# Reading a nanobody interface with a CdiI immunity protein

The target was a CdiI immunity protein domain-containing protein from Pseudomonas. Its site spanned helices and loops, mixing nonpolar side chains with charged groups and exposed backbone. Every structure here was a model, and each change's effect on binding was computed, not measured.

Target sequence: MMLKDPFLNVPFDPSLKWFIGVFDVYDREQDLGEELEKYNPNEHADREELIKNYALSLDYLSYRHKYALVEALKCCLSDKDYDFQSLFEIGEGEAASWPRSEWYNLEKPRDFLADVYQFARIIWMEDLQKASLEDPSTW

Starting nanobody sequence: QVQLVESGGALVQPGGSLRLSCAASGFTRGIRFARWYRQAPGKEREWVAGMRVIGRLISYEDSVKGRFTISRDDARNTVYLQMNSLKPEDTAVYYCNVVILPQYWGQGTQVTVSS

Structure prediction before any mutation:
């Protein structure tokens, strides 16, 4: 990828963690954490709200960044052995935390990310269409 | 209503220092990402410095590295740009951009470096 990170002077890494980073409430427990604690990510309606209003609230990414992310997600969803729960694993010594216990062992985590993919294609339709007219190797 | 207020821009002599501030108000959530841009007369807006709050990752555009420092005050939801060893080519309107959930832009603060 020739795209640059929007905040750092490095190449853009289209990691699926861009979709879930908003849910990391470390040092944000009293504001974002309290807000997100209201949602159970295993409940269907709450999962949709979390995806539409949080996971896909990525307006600081360009249409090219969004395309790269959607393509990476599509690739991972096509891999039947990909472990989507690993996206929520917190490494030893890593400063991170989730808003509720359910995030640490989601019901059907693949379905969560599949829903992210489906909503991204709707919500980002114009951005993805714009990117599809270009050659990513020229980015 | 969320507002960003940039401040600290001024006229300074070459070699001088300024600290720009970008204070976020009207929201209940903390800043997740921040970046400074600048735009000189007749030039394209350019990225100057950025940070990811999680992981405390920070980067600078090459021409300001070692002279400028981006930082954040967690308690005040404020982002700073400390600018040292200022040069005439640093003259620009400086813009703050922060991400809470969506992004927000300030209106800009003028920095002029001249004798």
């Amino acid at each position: 990828m020739m795209l640059k990170d929007p905040f750092l002077n490095v190449p853009f890494d289209p990691s699926l963690k861009w979709f879930i980073g908003v849910f990391d409430v470390y040092d944000r427990e009293q504001d974002l954490g309290e807000e997100l604690e209201k949602y159970n990510p295993n409940e269907h309606a709450d999962r949709e709200e979390l995806i539409k209003n949080y996971a896909l609230s990525l307006d600081y990414l360009s249409y090219r960044h969004k395309y790269a992310l959607v393509e990476a997600l599509k690739c991972c969803l096509s891999d039947k052995d990909y472990d989507f729960q690993s996206l929520f694993e917190i490494g030893e010594g890593e400063a991170a935390s989730w808003p509720r216990s359910e995030w640490y062992n989601l019901e059907k985590p693949r379905d969560f990310l599949a829903d992210v993919y489906q909503f991204a294609r709707i919500i980002w339709m114009e951005d993805l269409q714009k990117a599809s007219l270009e050659d990513p190797s020229t980015w | 209503q969320v507002q960003l207020v940039e401040s600290g821009g001024a006229l300074v002599q070459p070699g001088g220092s300024l600290r720009l501030s970008c204070a976020a108000s009207g929201f209940t959530r903390g800043i997740r990402f921040a970046r400074w841009y600048r735009q000189a007369p007749g030039k394209e807006r350019e990225w100057v410095a950025g940070m990811r709050v999680i992981g405390r990752l920070i980067s600078y555009e090459d021409s300001v590295k070692g002279r400028f420092t981006i930082s954040r005050d967690d308690a005040r939801n404020t982002v700073y740009l400390q600018m040292n060893s200022l040069k005439p080519e640093d003259t620009a309107v400086y813009y703050c951009n922060v991400v809470i959930l969506p992004q927000y832009w300030g209106q800009g603060t003028q920095v002029t470096v001249s004798s």

Numbering runs sequentially along each chain, without an antibody scheme. Initially, the binder's Phe33, Arg35, Trp47 and Val99 gathered around target Phe7. Of the three binding loops, CDR1 also reached target Arg28, Asp31 and Glu35, CDR2 lay against target Leu8, and CDR3 met target Tyr54, Asp59 and Tyr60.

## CDR1 and CDR2 around target Phe7 and Leu8

The first mutant put leucine in place of the binder's Ile31 and arginine in place of Leu57, and predicted binding was improved. Residue 31 still hydrogen-bonded to target Arg28 through its backbone, while Arg57 rested on target Leu8 as leucine had, something arginine's long hydrocarbon stem allows. These contacts did not explain the gain, and neither change could be credited alone. Both were carried forward.

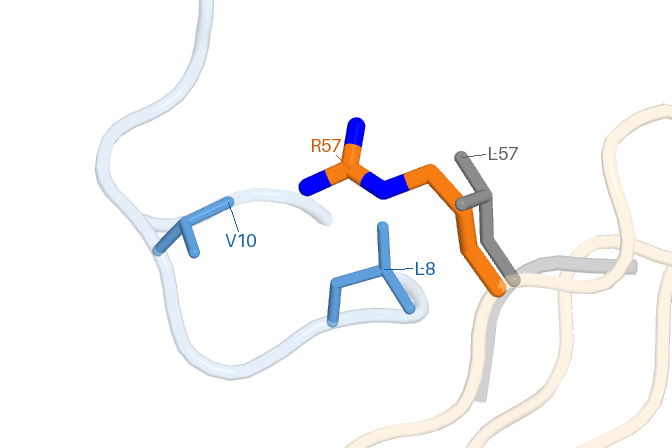
Arginine in place of binder Leu57, near target Leu8 and Val10, with the old side chain gray, the new one orange and target residues blue. Only one of the repeated predictions is pictured each time, with dashes for its possible hydrogen bonds; the discussion ignores those that don't recur across predictions.

With serine in place of Thr28 and valine in place of Arg57 in the binder, predicted binding was far weaker. Thr28 had only grazed target Asp31, and Arg57 had lain against target Leu8. The mutant could not be placed reliably on the target, leaving the cause unclear, and neither change was kept.

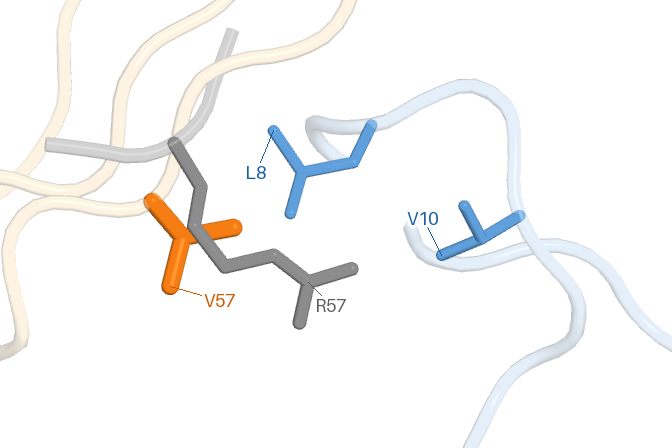
Valine in place of binder Arg57, with target Leu8 and Val10.

Glycine in place of Phe33, in CDR1, was predicted to be harmful. The ring had nestled against target Phe7, Trp18 and Tyr60, whereas glycine hardly reached Phe7. The binder shifted, making some new contacts but losing CDR1's backbone hydrogen bonds to target Arg28 and Asp31. The ring probably helped seat the whole loop, and it stayed.

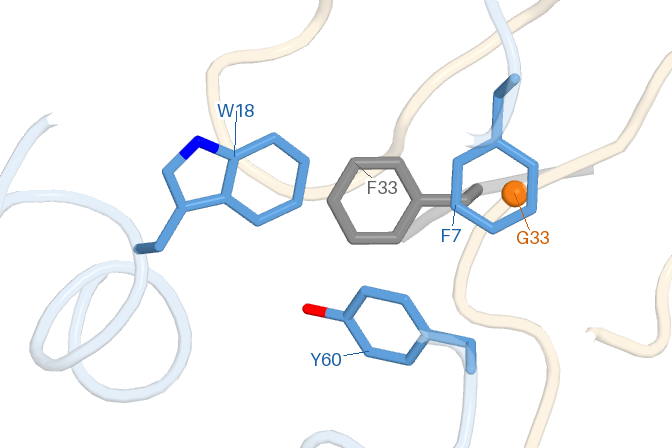
Glycine in place of binder Phe33, with target Phe7, Trp18 and Tyr60.

Glycine in place of Ser59, in CDR2, had a positive predicted effect. Serine had pressed against target Leu8 and Asn9 and hydrogen-bonded to the Asn9 backbone; glycine only brushed these residues and Phe7. The thinner contacts did not explain the gain, though removing the side chain may have eased crowding. Gly59 joined the best design so far.

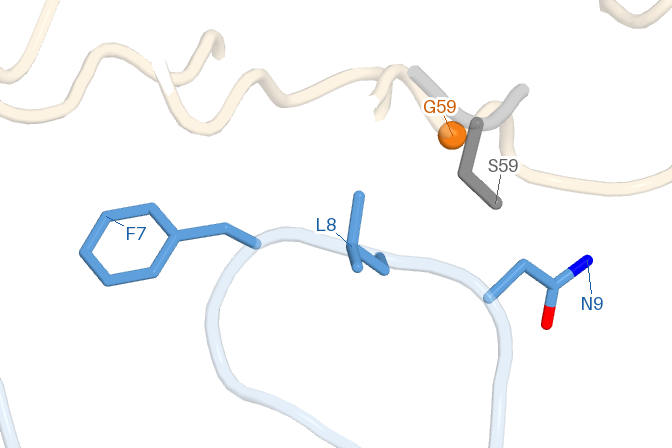
Glycine in place of binder Ser59, beside target Phe7, Leu8 and Asn9.

The modelled interface deteriorated sharply with isoleucine in place of the binder's Phe33. No dependable bound arrangement emerged, so new contacts could not be read. A branched side chain may be a poor substitute for a flat ring against target Phe7 and Tyr60. Phenylalanine was retained.

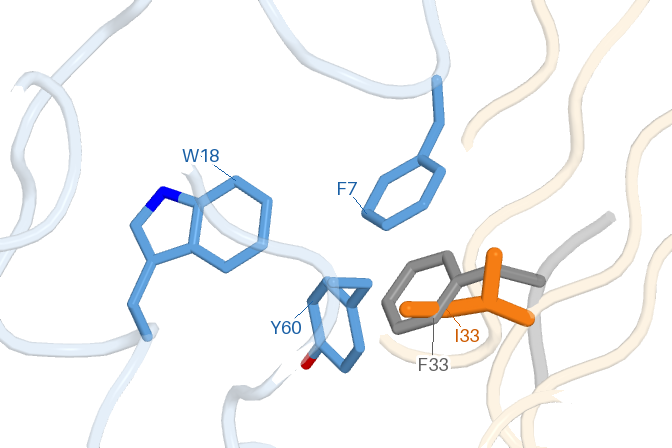
Isoleucine in place of binder Phe33, with target Phe7, Trp18 and Tyr60.

## The tip of CDR2

Arginine in place of the binder's Gly55 made predicted binding stronger. Glycine had made no consistent contact, but arginine formed salt bridges with target Asp24 and Glu94, lay against Glu94 and hydrogen-bonded to the Ala95 backbone. A long, positive side chain probably suited this acidic patch. Binder Ile54 also settled against target Arg28, although binder Arg72 came near that same positive residue. The change was carried forward.

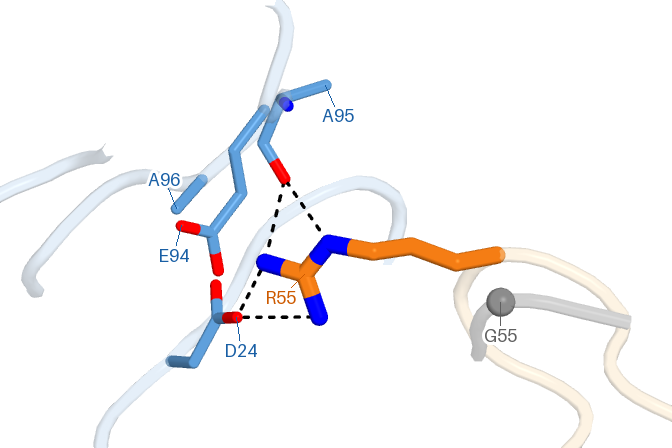
Arginine in place of binder Gly55, with target Asp24, Glu94, Ala95 and Ala96.

Next door, phenylalanine in place of Ile54 reduced predicted binding. Both side chains leaned on target Arg28, so the contacts offered no clear reason, though the larger ring may have fitted less comfortably. The binder kept isoleucine.

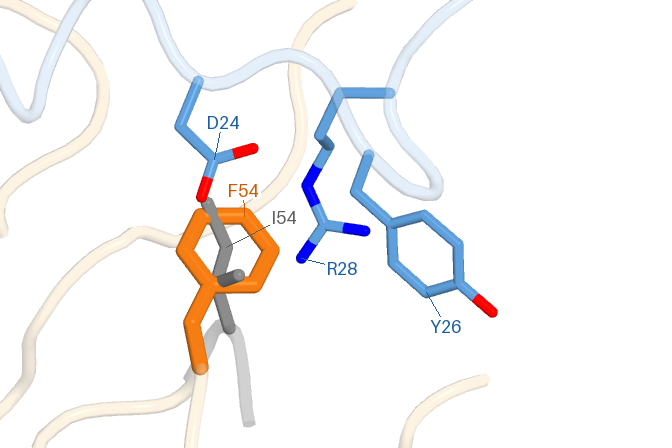
Phenylalanine in place of binder Ile54, near target Asp24, Tyr26 and Arg28.

## The target's aromatic residues

Glycine in place of Phe33, now in a binder carrying Gly59 and Arg55, had a strongly negative predicted effect. Packing against target Phe7 and Tyr60 dwindled to a faint touch on Phe7. The binder shifted again, losing the same CDR1 backbone bonds and one from its Arg35 to the target Tyr60 backbone. The CDR2 gains apparently could not make up for the ring, and the mutant was dropped.

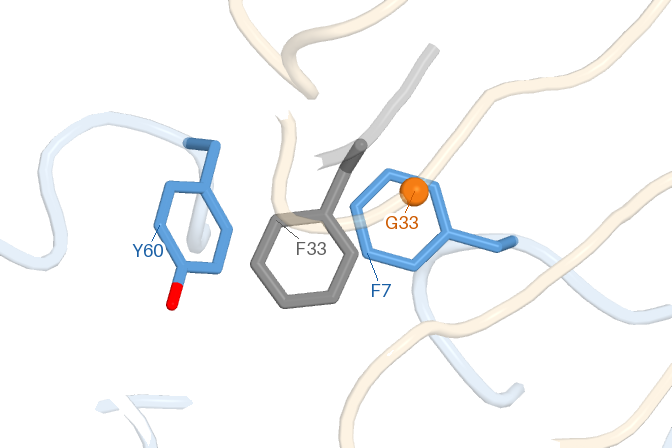
Glycine in place of binder Phe33, beside target Phe7 and Tyr60.

Another mutant combined glycine in place of the binder's Phe33 with serine in place of Arg52; predicted binding was greatly reduced. Beyond the lost ring and another shift, residue 52 traded a salt bridge to target Asp5 and packing against Leu8 and Trp18 for contact with Phe7. Gly33 alone had already been very costly, so serine's share was unknown. Neither change was kept.

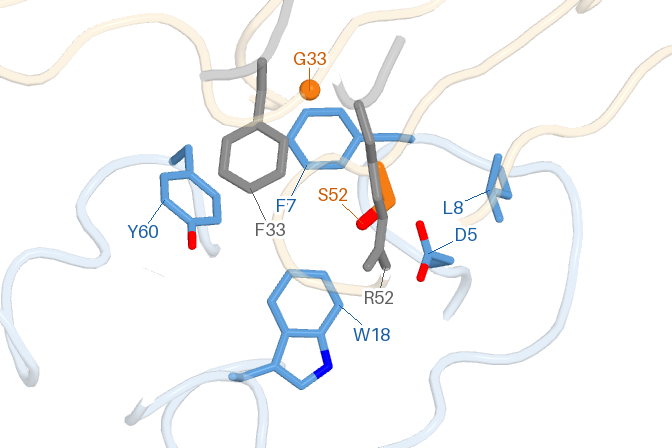
Serine in place of binder Arg52 and glycine in place of Phe33, with target Asp5, Phe7, Leu8, Trp18 and Tyr60.

Methionine in place of Ala34 in CDR1, together with glycine in place of Leu101 in CDR3, was predicted to be very harmful. Alanine had skimmed target Phe7, while methionine found no lasting contact. Glycine gave up leucine's packing against target Tyr54 for glancing contacts nearby, and the bond from binder Arg35 to target Tyr60 disappeared. Either change could have contributed, and both were discarded.

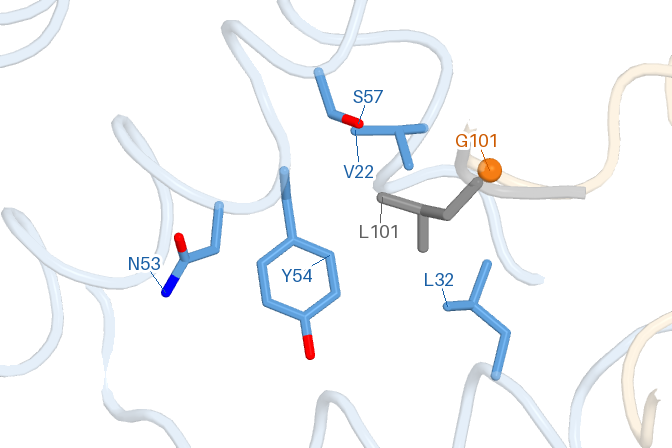
Glycine in place of binder Leu101, near target Val22, Leu32, Asn53, Tyr54 and Ser57.

## The salt bridges to target Glu35 and Asp5

Histidine in place of Arg29, in CDR1, left predicted binding essentially unchanged. The salt bridge to target Glu35 became a hydrogen bond, and the ring lay against target Asp31 and Leu32. That packing may have offset the lost charge pairing. The best design so far kept Arg29.

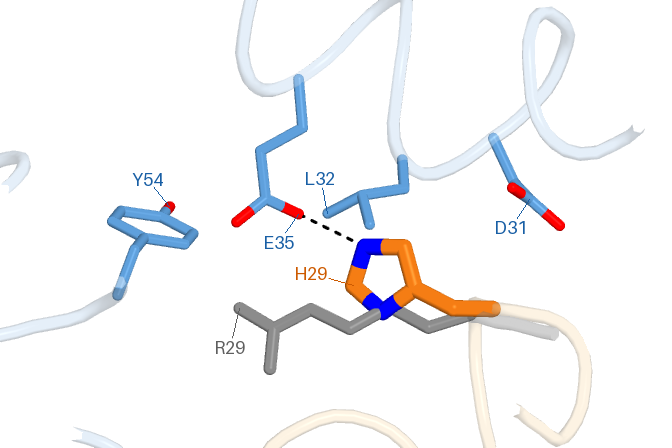
Histidine in place of binder Arg29, with target Asp31, Leu32, Glu35 and Tyr54.

Glutamine in place of Arg52, in CDR2, was predicted to be harmless. Contact with target Leu8 survived, while the Asp5 salt bridge and Trp18 contact did not. Binder Arg55 also lost its bonds to target Asp24 and Ala95, suggesting that none of these lost interactions was essential. With no clear gain, Arg52 stayed.

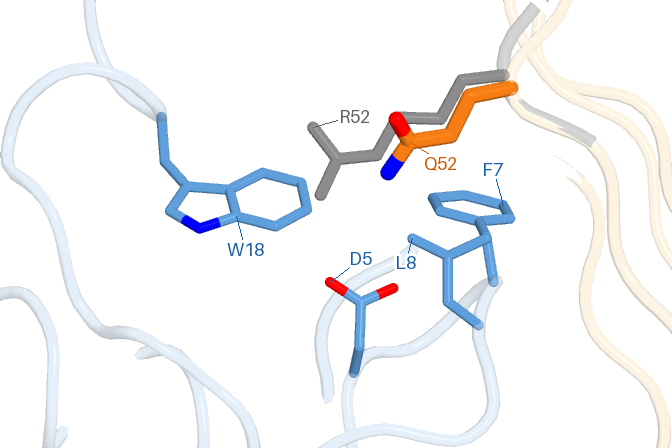
Glutamine in place of binder Arg52, near target Asp5, Phe7, Leu8 and Trp18.

For phenylalanine in place of the binder's Arg52, the predicted effect was about neutral. The ring rested against target Phe7 and Leu8 and could form no salt bridge. Arginine, glutamine and phenylalanine all reached Leu8, so packing there may have mattered more than charge. The change was not adopted.

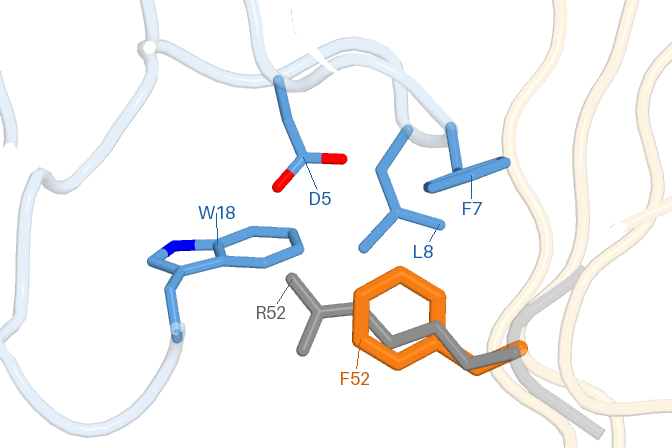
Phenylalanine in place of binder Arg52, near target Asp5, Phe7, Leu8 and Trp18.

## Packing across the three loops

Predicted binding was weaker with tryptophan in place of the binder's Leu101. The larger side chain kept contact with target Tyr54 and added Val22, but in CDR2, Ile54 left target Arg28 and Arg55 lost its bond to target Ala95. The bulk may have disturbed the fit elsewhere, and leucine remained.

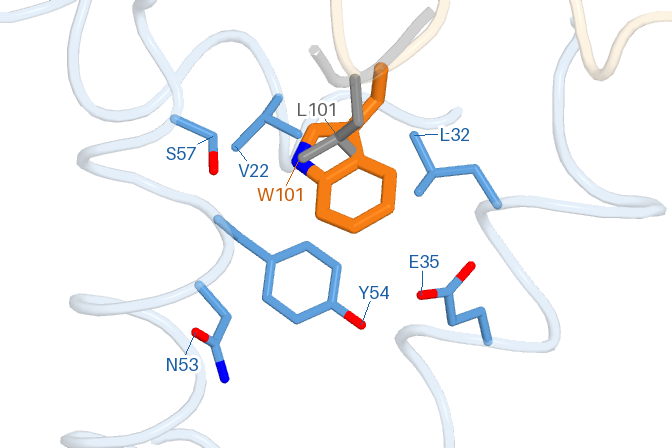
Tryptophan in place of binder Leu101, with target residues including Val22, Leu32 and Tyr54.

Tyrosine in place of the binder's Arg57 made little difference to predicted binding. It lay against target Leu8, as arginine and leucine had, suggesting that quite different side chains could supply this surface. Arg57 was retained.

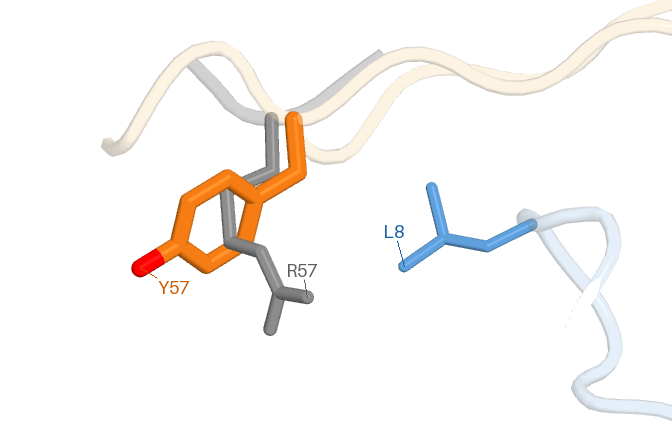
Tyrosine in place of binder Arg57, beside target Leu8.

With lysine in place of Arg32 in CDR1, the modelled interface deteriorated. Arginine had covered target Val22. Lysine instead hydrogen-bonded to the target Gly21 backbone and brought its charge near target Arg28, whose backbone partner in the binder switched from Leu31 to Gly30. Lost packing and repulsion plausibly outweighed the new bond, and Arg32 stayed.

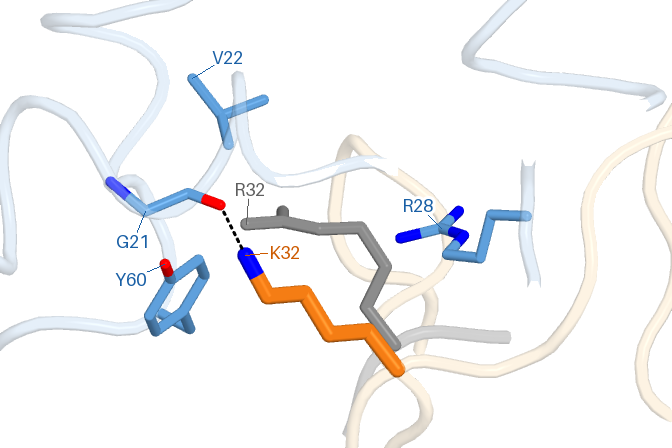
Lysine in place of binder Arg32, with target Gly21, Val22, Arg28 and Tyr60.

Glycine in place of the binder's Leu101, this time alone, had a negative predicted effect. Packing against target Tyr54 gave way to light touches on Ser57 and Tyr60. The loss was smaller than when Met34 accompanied it, hinting that methionine had added its own cost. Leucine, seemingly a better size than glycine or tryptophan, was kept.

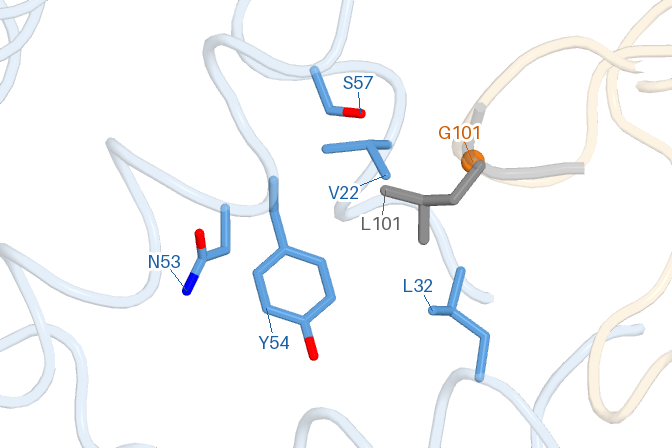
Glycine in place of binder Leu101, with target Val22, Leu32, Asn53, Tyr54 and Ser57.

Leucine in place of the binder's Phe33 reduced predicted binding and was not kept. It still met target Phe7 and Tyr60, so the contact partners alone did not explain the result. Taken with glycine and isoleucine, it suggested that these target rings preferred an aromatic neighbour.

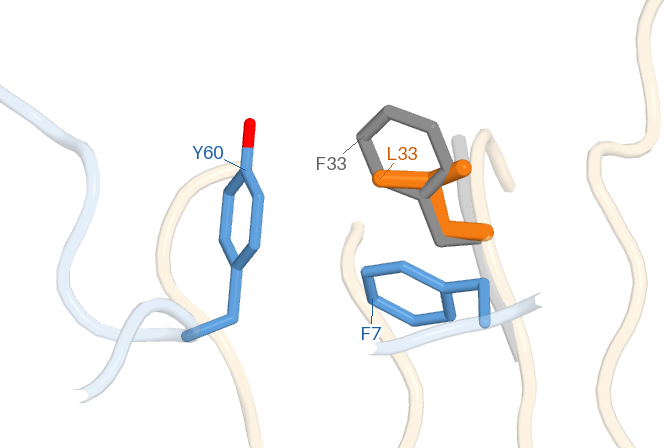
Leucine in place of binder Phe33, beside target Phe7 and Tyr60.

## The whole interface

The best design overall carried leucine in place of Ile31, arginine in place of Gly55, arginine in place of Leu57 and glycine in place of Ser59. Its predicted binding was far stronger than that of the starting nanobody, and its interface was modelled with confidence.

Final sequence: QVQLVESGGALVQPGGSLRLSCAASGFTRGLRFARWYRQAPGKEREWVAGMRVIRRRIGYEDSVKGRFTISRDDARNTVYLQMNSLKPEDTAVYYCNVVILPQYWGQGTQVTVSS

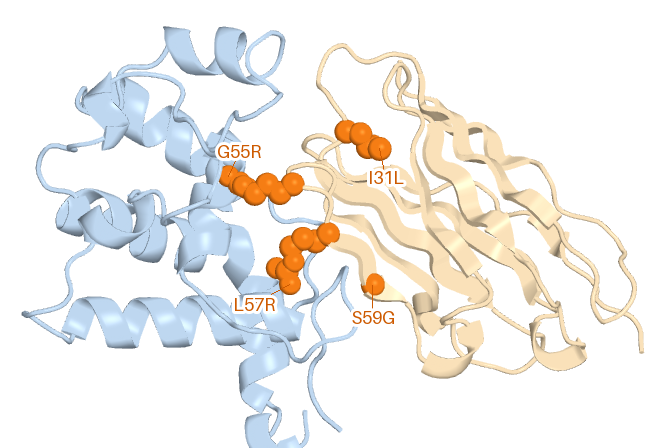
The final complex, with the target pale blue, the binder pale orange and side chains that differ from the start as orange spheres.

The predictions favored a binder built around target Phe7 and Tyr60, with phenylalanine at position 33 supported by Arg35, Trp47, Val99 and Gln103, which were never varied. Elsewhere on the binder they favored a mid-sized leucine at 101 against target Tyr54, arginine at 32 over target Val22, isoleucine at 54, arginine at 55 facing the acidic patch around target Glu94, and glycine at 59. Positions 29, 52 and 57 accepted alternatives that kept contact with the target. The changes they argued against were removing the ring at 33, stripping or greatly enlarging the side chain at 101, phenylalanine at 54 and lysine at 32.